# Tuning a minibinder against an Mth938-like protein

An arginine projects from a helix of the target, an Mth938-like domain-containing protein from Alphaproteobacteria, offering both a positive charge and a long, greasy stem. Our 65-residue minibinder approaches this site with its first and third helices. All structures and effects on binding here are computed predictions, not measurements.

Target: MSEDKTQIIDLLKTSNKKPTVIRNHSEKGFFVDNRLYQHSIIIDTFSVRKWKLRNKKIEESDFNFLDNLNSYPELVLLGVGNIIEEPFFEIRSKMSKLSIPIEIMTTPAACRTWNVLLSEGRNSLACIKHEY

Starting binder: SREETLENILEILEDLGIGSPAAEALKAAIREEMKREPSPEADERARALIRRHFAVVREWNRRRQ

The predicted pose of the binder on its target:
Amino acid sequence: MSEDKTQIIDLLKTSNKKPTVIRNHSEKGFFVDNRLYQHSIIIDTFSVRKWKLRNKKIEESDFNFLDNLNSYPELVLLGVGNIIEEPFFEIRSKMSKLSIPIEIMTTPAACRTWNVLLSEGRNSLACIKHEY
Amino acid sequence: SREETLENILEILEDLGIGSPAAEALKAAIREEMKREPSPEADERARALIRRHFAVVREWNRRRQ
Repeated sequence: MSEDKTQIIDLLKTSNKKPTVIRNHSEKGFFVDNRLYQHSIIIDTFSVRKWKLRNKKIEESDFNFLDNLNSYPELVLLGVGNIIEEPFFEIRSKMSKLSIPIEIMTTPAACRTWNVLLSEGRNSLACIKHEY
Repeated sequence: SREETLENILEILEDLGIGSPAAEALKAAIREEMKREPSPEADERARALIRRHFAVVREWNRRRQ
């Protein structure tokens, strides 16, 4: 475990970037590294950006940004809010067609899972809905 | 840290409400490991627990498809 954390830190030092550790999630948003994001986020090892959800319900089109990537992540982690209100068949179908594994869970679980994935050095991407 | 990661995976299992026998056994193993002193052997055991954790979550997610 400590070796995995050291490996991530060493990689980020050579890339000249801070790790995107989700330190807290509250009513105000996600505190990632040293910055507060008051919205839903798309997060990878090196960056955090705004996830613009078209509607309250997460839809297949909210993942269209994946079509523009040069390479796919090894895993997509999806945080859907406080409860998992549906099976998300359309989203699962899209990810299957792209051959991208997806894990769907609540936002609190997704935040903790993201930090574990980051500490393991996994090439993952998370889409996390802000709902507190 | 090893302890922080073990706490996180324990909290994930509780937050998701995974109640399978495999999940209950895993939580018990995590709690016992958290009582142990740091060592290279403890690091290896923690890596194994993390692998078990992702397998449990993956199966839980698969059953919901």

Mutations always refer to the binder. Each variant is built on and compared with the reference, the best design so far.

## T5I and E11L

Problem: In helix 1, T5 touches target V116 and E11 lies against that arginine, R112. How do T5I and E11L change predicted affinity?

Solution: They probably lower it. I5 meets target S119 instead, L11 stays against R112, and binder R58 settles against target E103. Losing the negative charge near R112 might matter, but neither mutation is isolated.

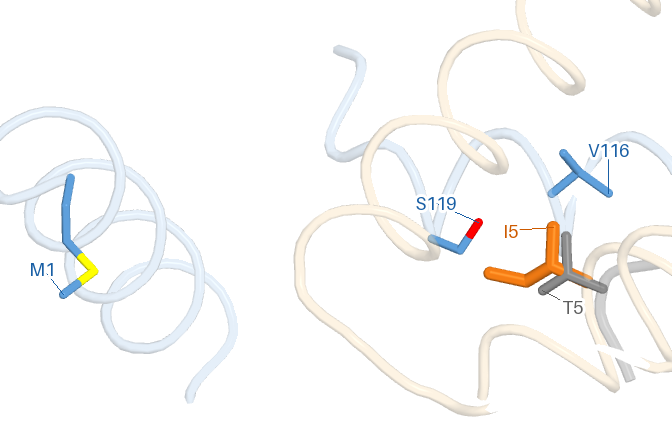
T5I near target M1, V116 and S119, with the old side chain gray, the new orange and the target blue. Each close-up shows one of several predicted models, with close polar atoms joined by dashes; the text counts only contacts that most of the models share.

## A46V, I50P and N61K

Problem: In helix 3, A46 has no steady partner, I50 touches target E120, and N61 hydrogen-bonds to target R92, E103 and the I104 backbone. Would A46V, I50P and N61K help or hurt?

Solution: They are predicted to hurt badly, leaving no reliable binding mode. Proline may disrupt the helix, and lysine is unlikely to reproduce asparagine's hydrogen bonds.

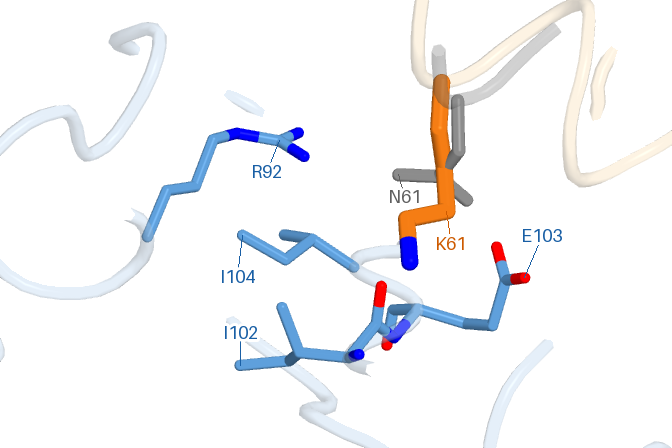
N61K overlaid on the reference pose, near target R92, E103 and I104.

## R2Q and R58K

Problem: R2 grazes target M1, and R58 grazes target E103. Would R2Q with R58K be a step backward?

Solution: Yes, predicted binding worsens. Q2 has no steady partner, while K58 still brushes E103. Such faint contacts hardly explain the decline.

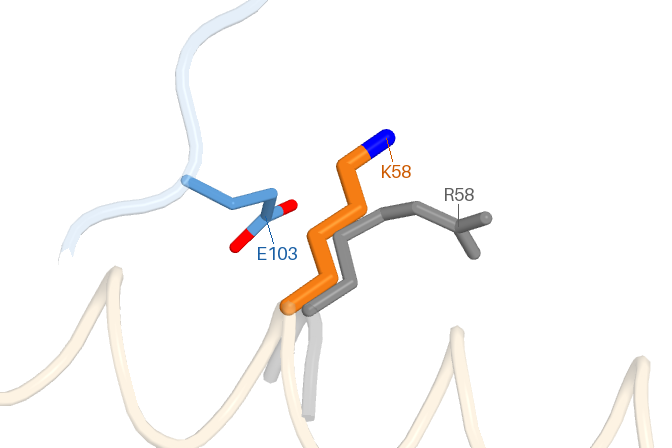
R58K beside target E103.

## N8P, E11A and R47K

Problem: N8 hydrogen-bonds to target R112, E11 leans on it, and R47 skims target M1. How do N8P, E11A and R47K change affinity?

Solution: They probably lower it sharply, and the complex becomes uncertain. Proline could both distort helix 1 and remove the hydrogen bond, though the other mutations may contribute.

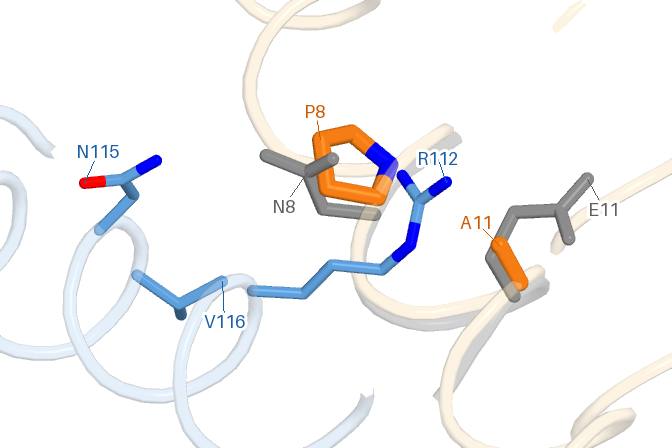
N8P and E11A overlaid on the reference pose, near target R112, N115 and V116.

## V57L

Problem: V57, in helix 3, only brushes target E103 and M105. Would V57L help or hurt?

Solution: Neither, really, in the prediction. L57 rests against M105 and binder F54 gains target T113, but binder I9 loses target V116. These shifts may cancel, and the reference stays.

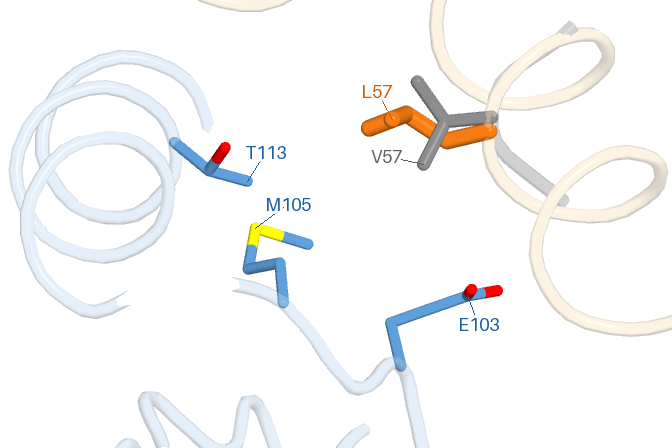
V57L among target E103, M105 and T113.

## I12V

Problem: I12, in helix 1, sits against target R112 and T113. Would I12V be a step backward?

Solution: No, a predicted step forward, and this becomes the reference. V12 touches target A109 and R112, while binder F54 reaches T113. Removing one methyl group may let the helices seat more snugly.

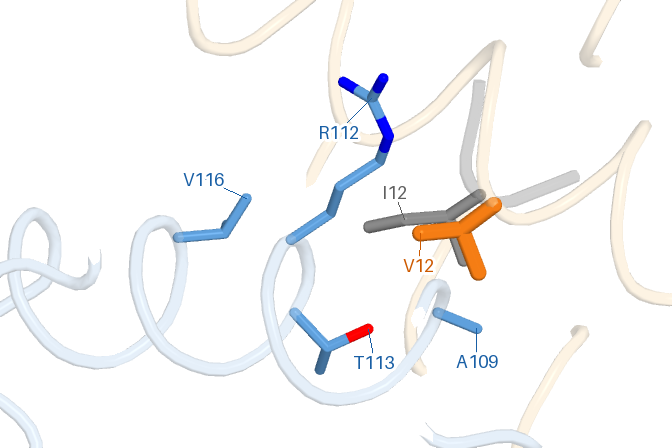
I12V among target A109, R112, T113 and V116.

## T5I

Problem: T5 still touches target V116. How does T5I alone change affinity?

Solution: It probably lowers it. I5 keeps V116 and adds target S119, and binder R58 gains target E103, so the contacts do not explain the loss. More contact need not mean a better fit.

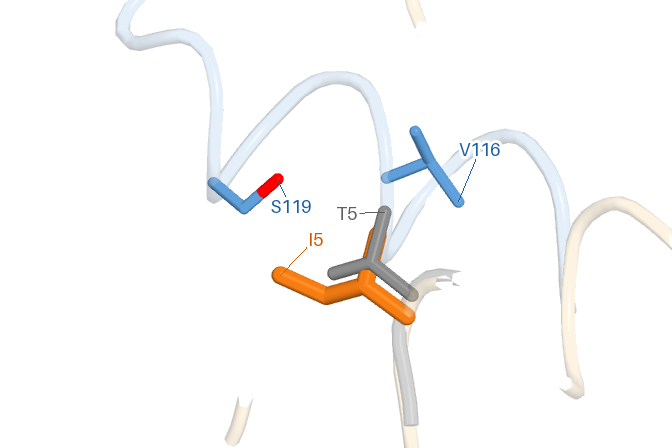
T5I beside target V116 and S119.

## L16D, N61D and R64L

Problem: L16 covers target M105 and A109, N61 bonds to target R92, E103 and I104, and R64 touches target I84 near the like-charged R92. Would L16D, N61D and R64L help or hurt?

Solution: They are expected to hurt greatly, and no convincing pose emerges. D16 would put charge on a nonpolar patch, and D61 would face negative E103 without a hydrogen-bond donor. R64L's own effect is unknown.

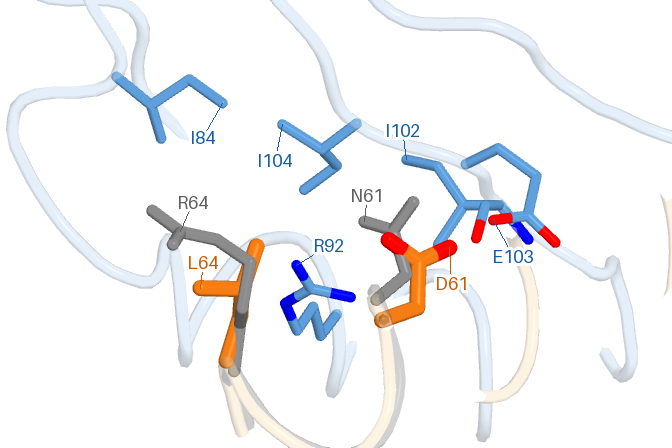
N61D and R64L overlaid on the reference pose, near target I84, R92, E103 and I104.

## R58A

Problem: R58 sits at the fringe of target E103. Would R58A be a step backward?

Solution: No, predicted binding stands still, so we keep the reference. A58 also skims E103, suggesting that the arginine's charge contributes little.

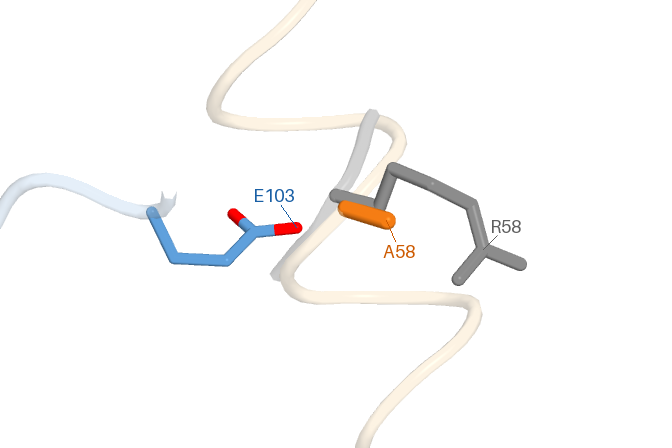
R58A beside target E103.

## N8Q and V12Y

Problem: N8 hydrogen-bonds to target R112, and V12 nestles against target A109 and R112. How do N8Q and V12Y change affinity?

Solution: They probably lower it drastically, with no trustworthy docking left. Tyrosine may be too bulky where valine outperforms isoleucine, and the longer glutamine may misplace its amide.

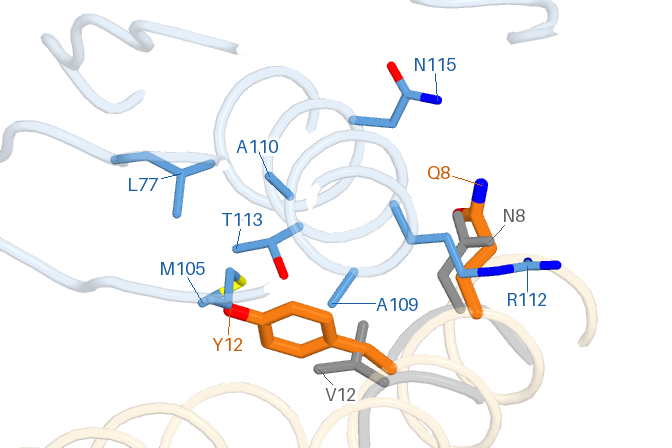
V12Y and N8Q overlaid on the reference pose, near target M105, A109, R112 and T113.

## T5V, R47Y and N61G

Problem: T5 touches target V116, R47 has no steady partner, and N61 links target R92, E103 and I104. Would T5V, R47Y and N61G help or hurt?

Solution: They hurt the predicted interaction severely, and the binder's placement becomes uncertain. Glycine removes N61's side-chain bonds and may loosen the helix, although blame could be shared.

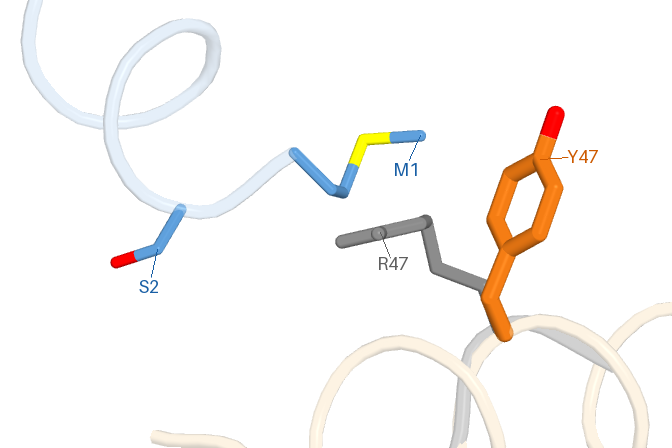
R47Y overlaid on the reference pose, near target M1 and S2.

## E11F and V57L

Problem: E11 lies along target R112, and V57 grazes target E103 and M105. Would E11F with V57L be a step backward?

Solution: No, predicted binding improves, and both carry forward. F11 spans target P108 and R112, binder V12 loses R112, and L57 only brushes E103, M105 and T113. Aromatic rings pair well with proline and arginine, making F11 the likelier contributor, though it is never tested alone.

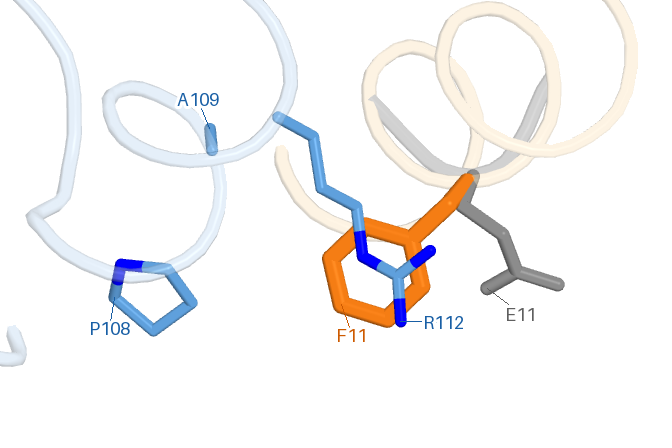
E11F beside target P108, A109 and R112.

## N8E

Problem: N8 rests against target R112 and hydrogen-bonds to it. How does N8E change affinity?

Solution: It probably lowers it greatly, even though E8 keeps the contact and forms a salt bridge with R112. The contacts alone do not explain this; perhaps the short, neutral amide fits in a way that a longer, charged group cannot.

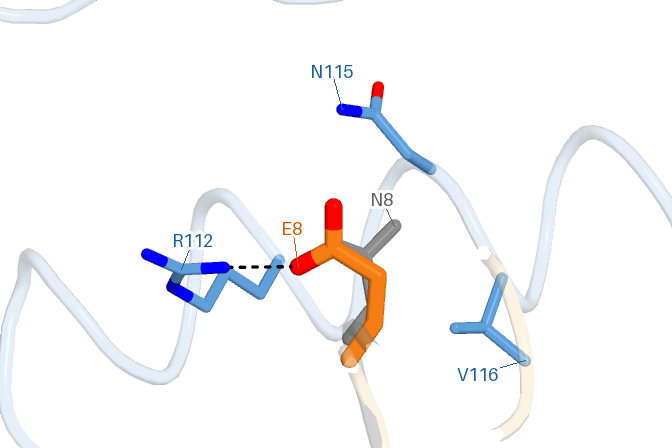
N8E among target R112, N115 and V116.

## L16A and Q65I

Problem: L16 covers target M105, T106 and A109, and the terminal Q65 touches target R92. Would L16A and Q65I help or hurt?

Solution: They are predicted to hurt. I65 adds target F89, but A16 has no steady partner, binder W60 loses target I84, and N61 no longer nestles against target I104. The new contact seemingly cannot offset these losses.

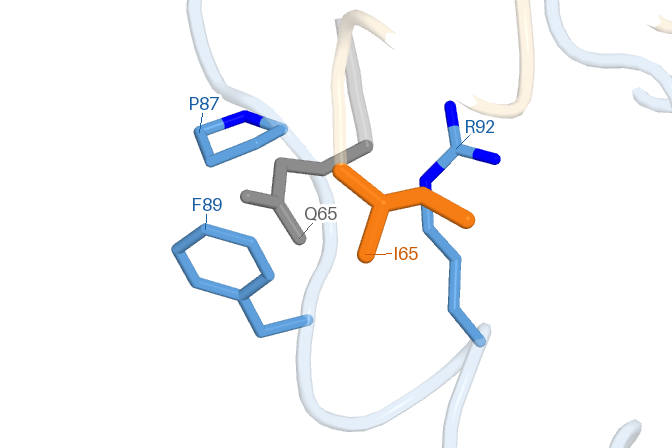
Q65I near target P87, F89 and R92.

## I9M, D15E and S39T

Problem: I9 touches target V116, D15 now hydrogen-bonds to target T106, and S39 lies in a loop without steady target contact. Would I9M, D15E and S39T be a step backward?

Solution: No, a predicted step forward, giving a new reference. M9 keeps V116 and T39 stays clear. E15 keeps the T106 bond and also reaches target P108 and A109. Its extra methylene plausibly helps, but the three share the credit.

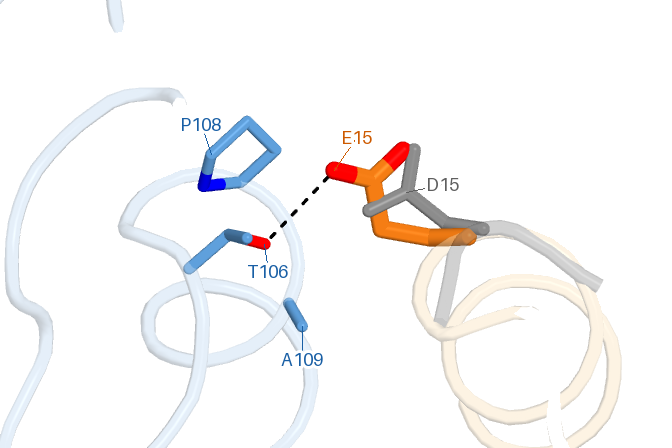
D15E beside target T106, P108 and A109.

## W60F

Problem: W60, late in helix 3, leans on target I84. How does W60F change affinity?

Solution: It probably leaves it unchanged, so W60 stays. F60 also touches I84, suggesting that the smaller ring suffices.

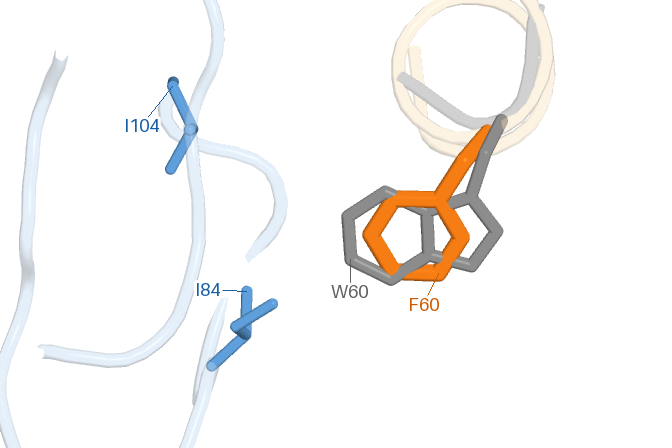
W60F near target I84 and I104.

## What the target wants

The best design carries I9M, E11F, I12V, D15E, S39T and V57L. Its modelled interface is confident, and its predicted binding is far better than at the start.

Final binder: SREETLENMLFVLEELGIGSPAAEALKAAIREEMKREPTPEADERARALIRRHFAVLREWNRRRQ

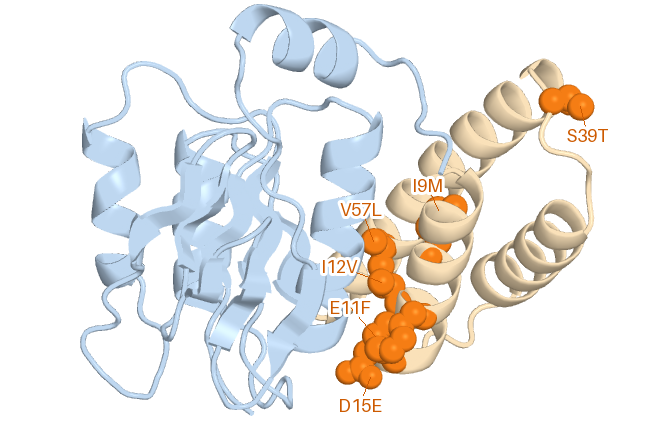
The final complex, with the target pale blue, the binder pale orange and mutated side chains as orange spheres.

In helix 1, the predictions favor surrounding target R112 with asparagine at binder position 8, small valine at 12 and, probably, an aromatic ring at 11. The best design also places E15 by target T106, L16 over M105 and A109, and T5 and M9 against V116.

In helix 3, binder I50 and F54 cover the target surface around V116, though neither is tested alone. Position 60 accepts either tryptophan or phenylalanine against target I84. Asparagine at 61 appears to anchor target R92, E103 and I104: every variant replacing it fares far worse, albeit always alongside other mutations. Positions 57 and 58 seem more forgiving.

The predictions argue against isoleucine at 5 and glutamate at 8 and, less directly, against helix prolines, bulk at 12, and a small or charged residue at 16. They favor a close fit over simply adding contacts or opposite charges.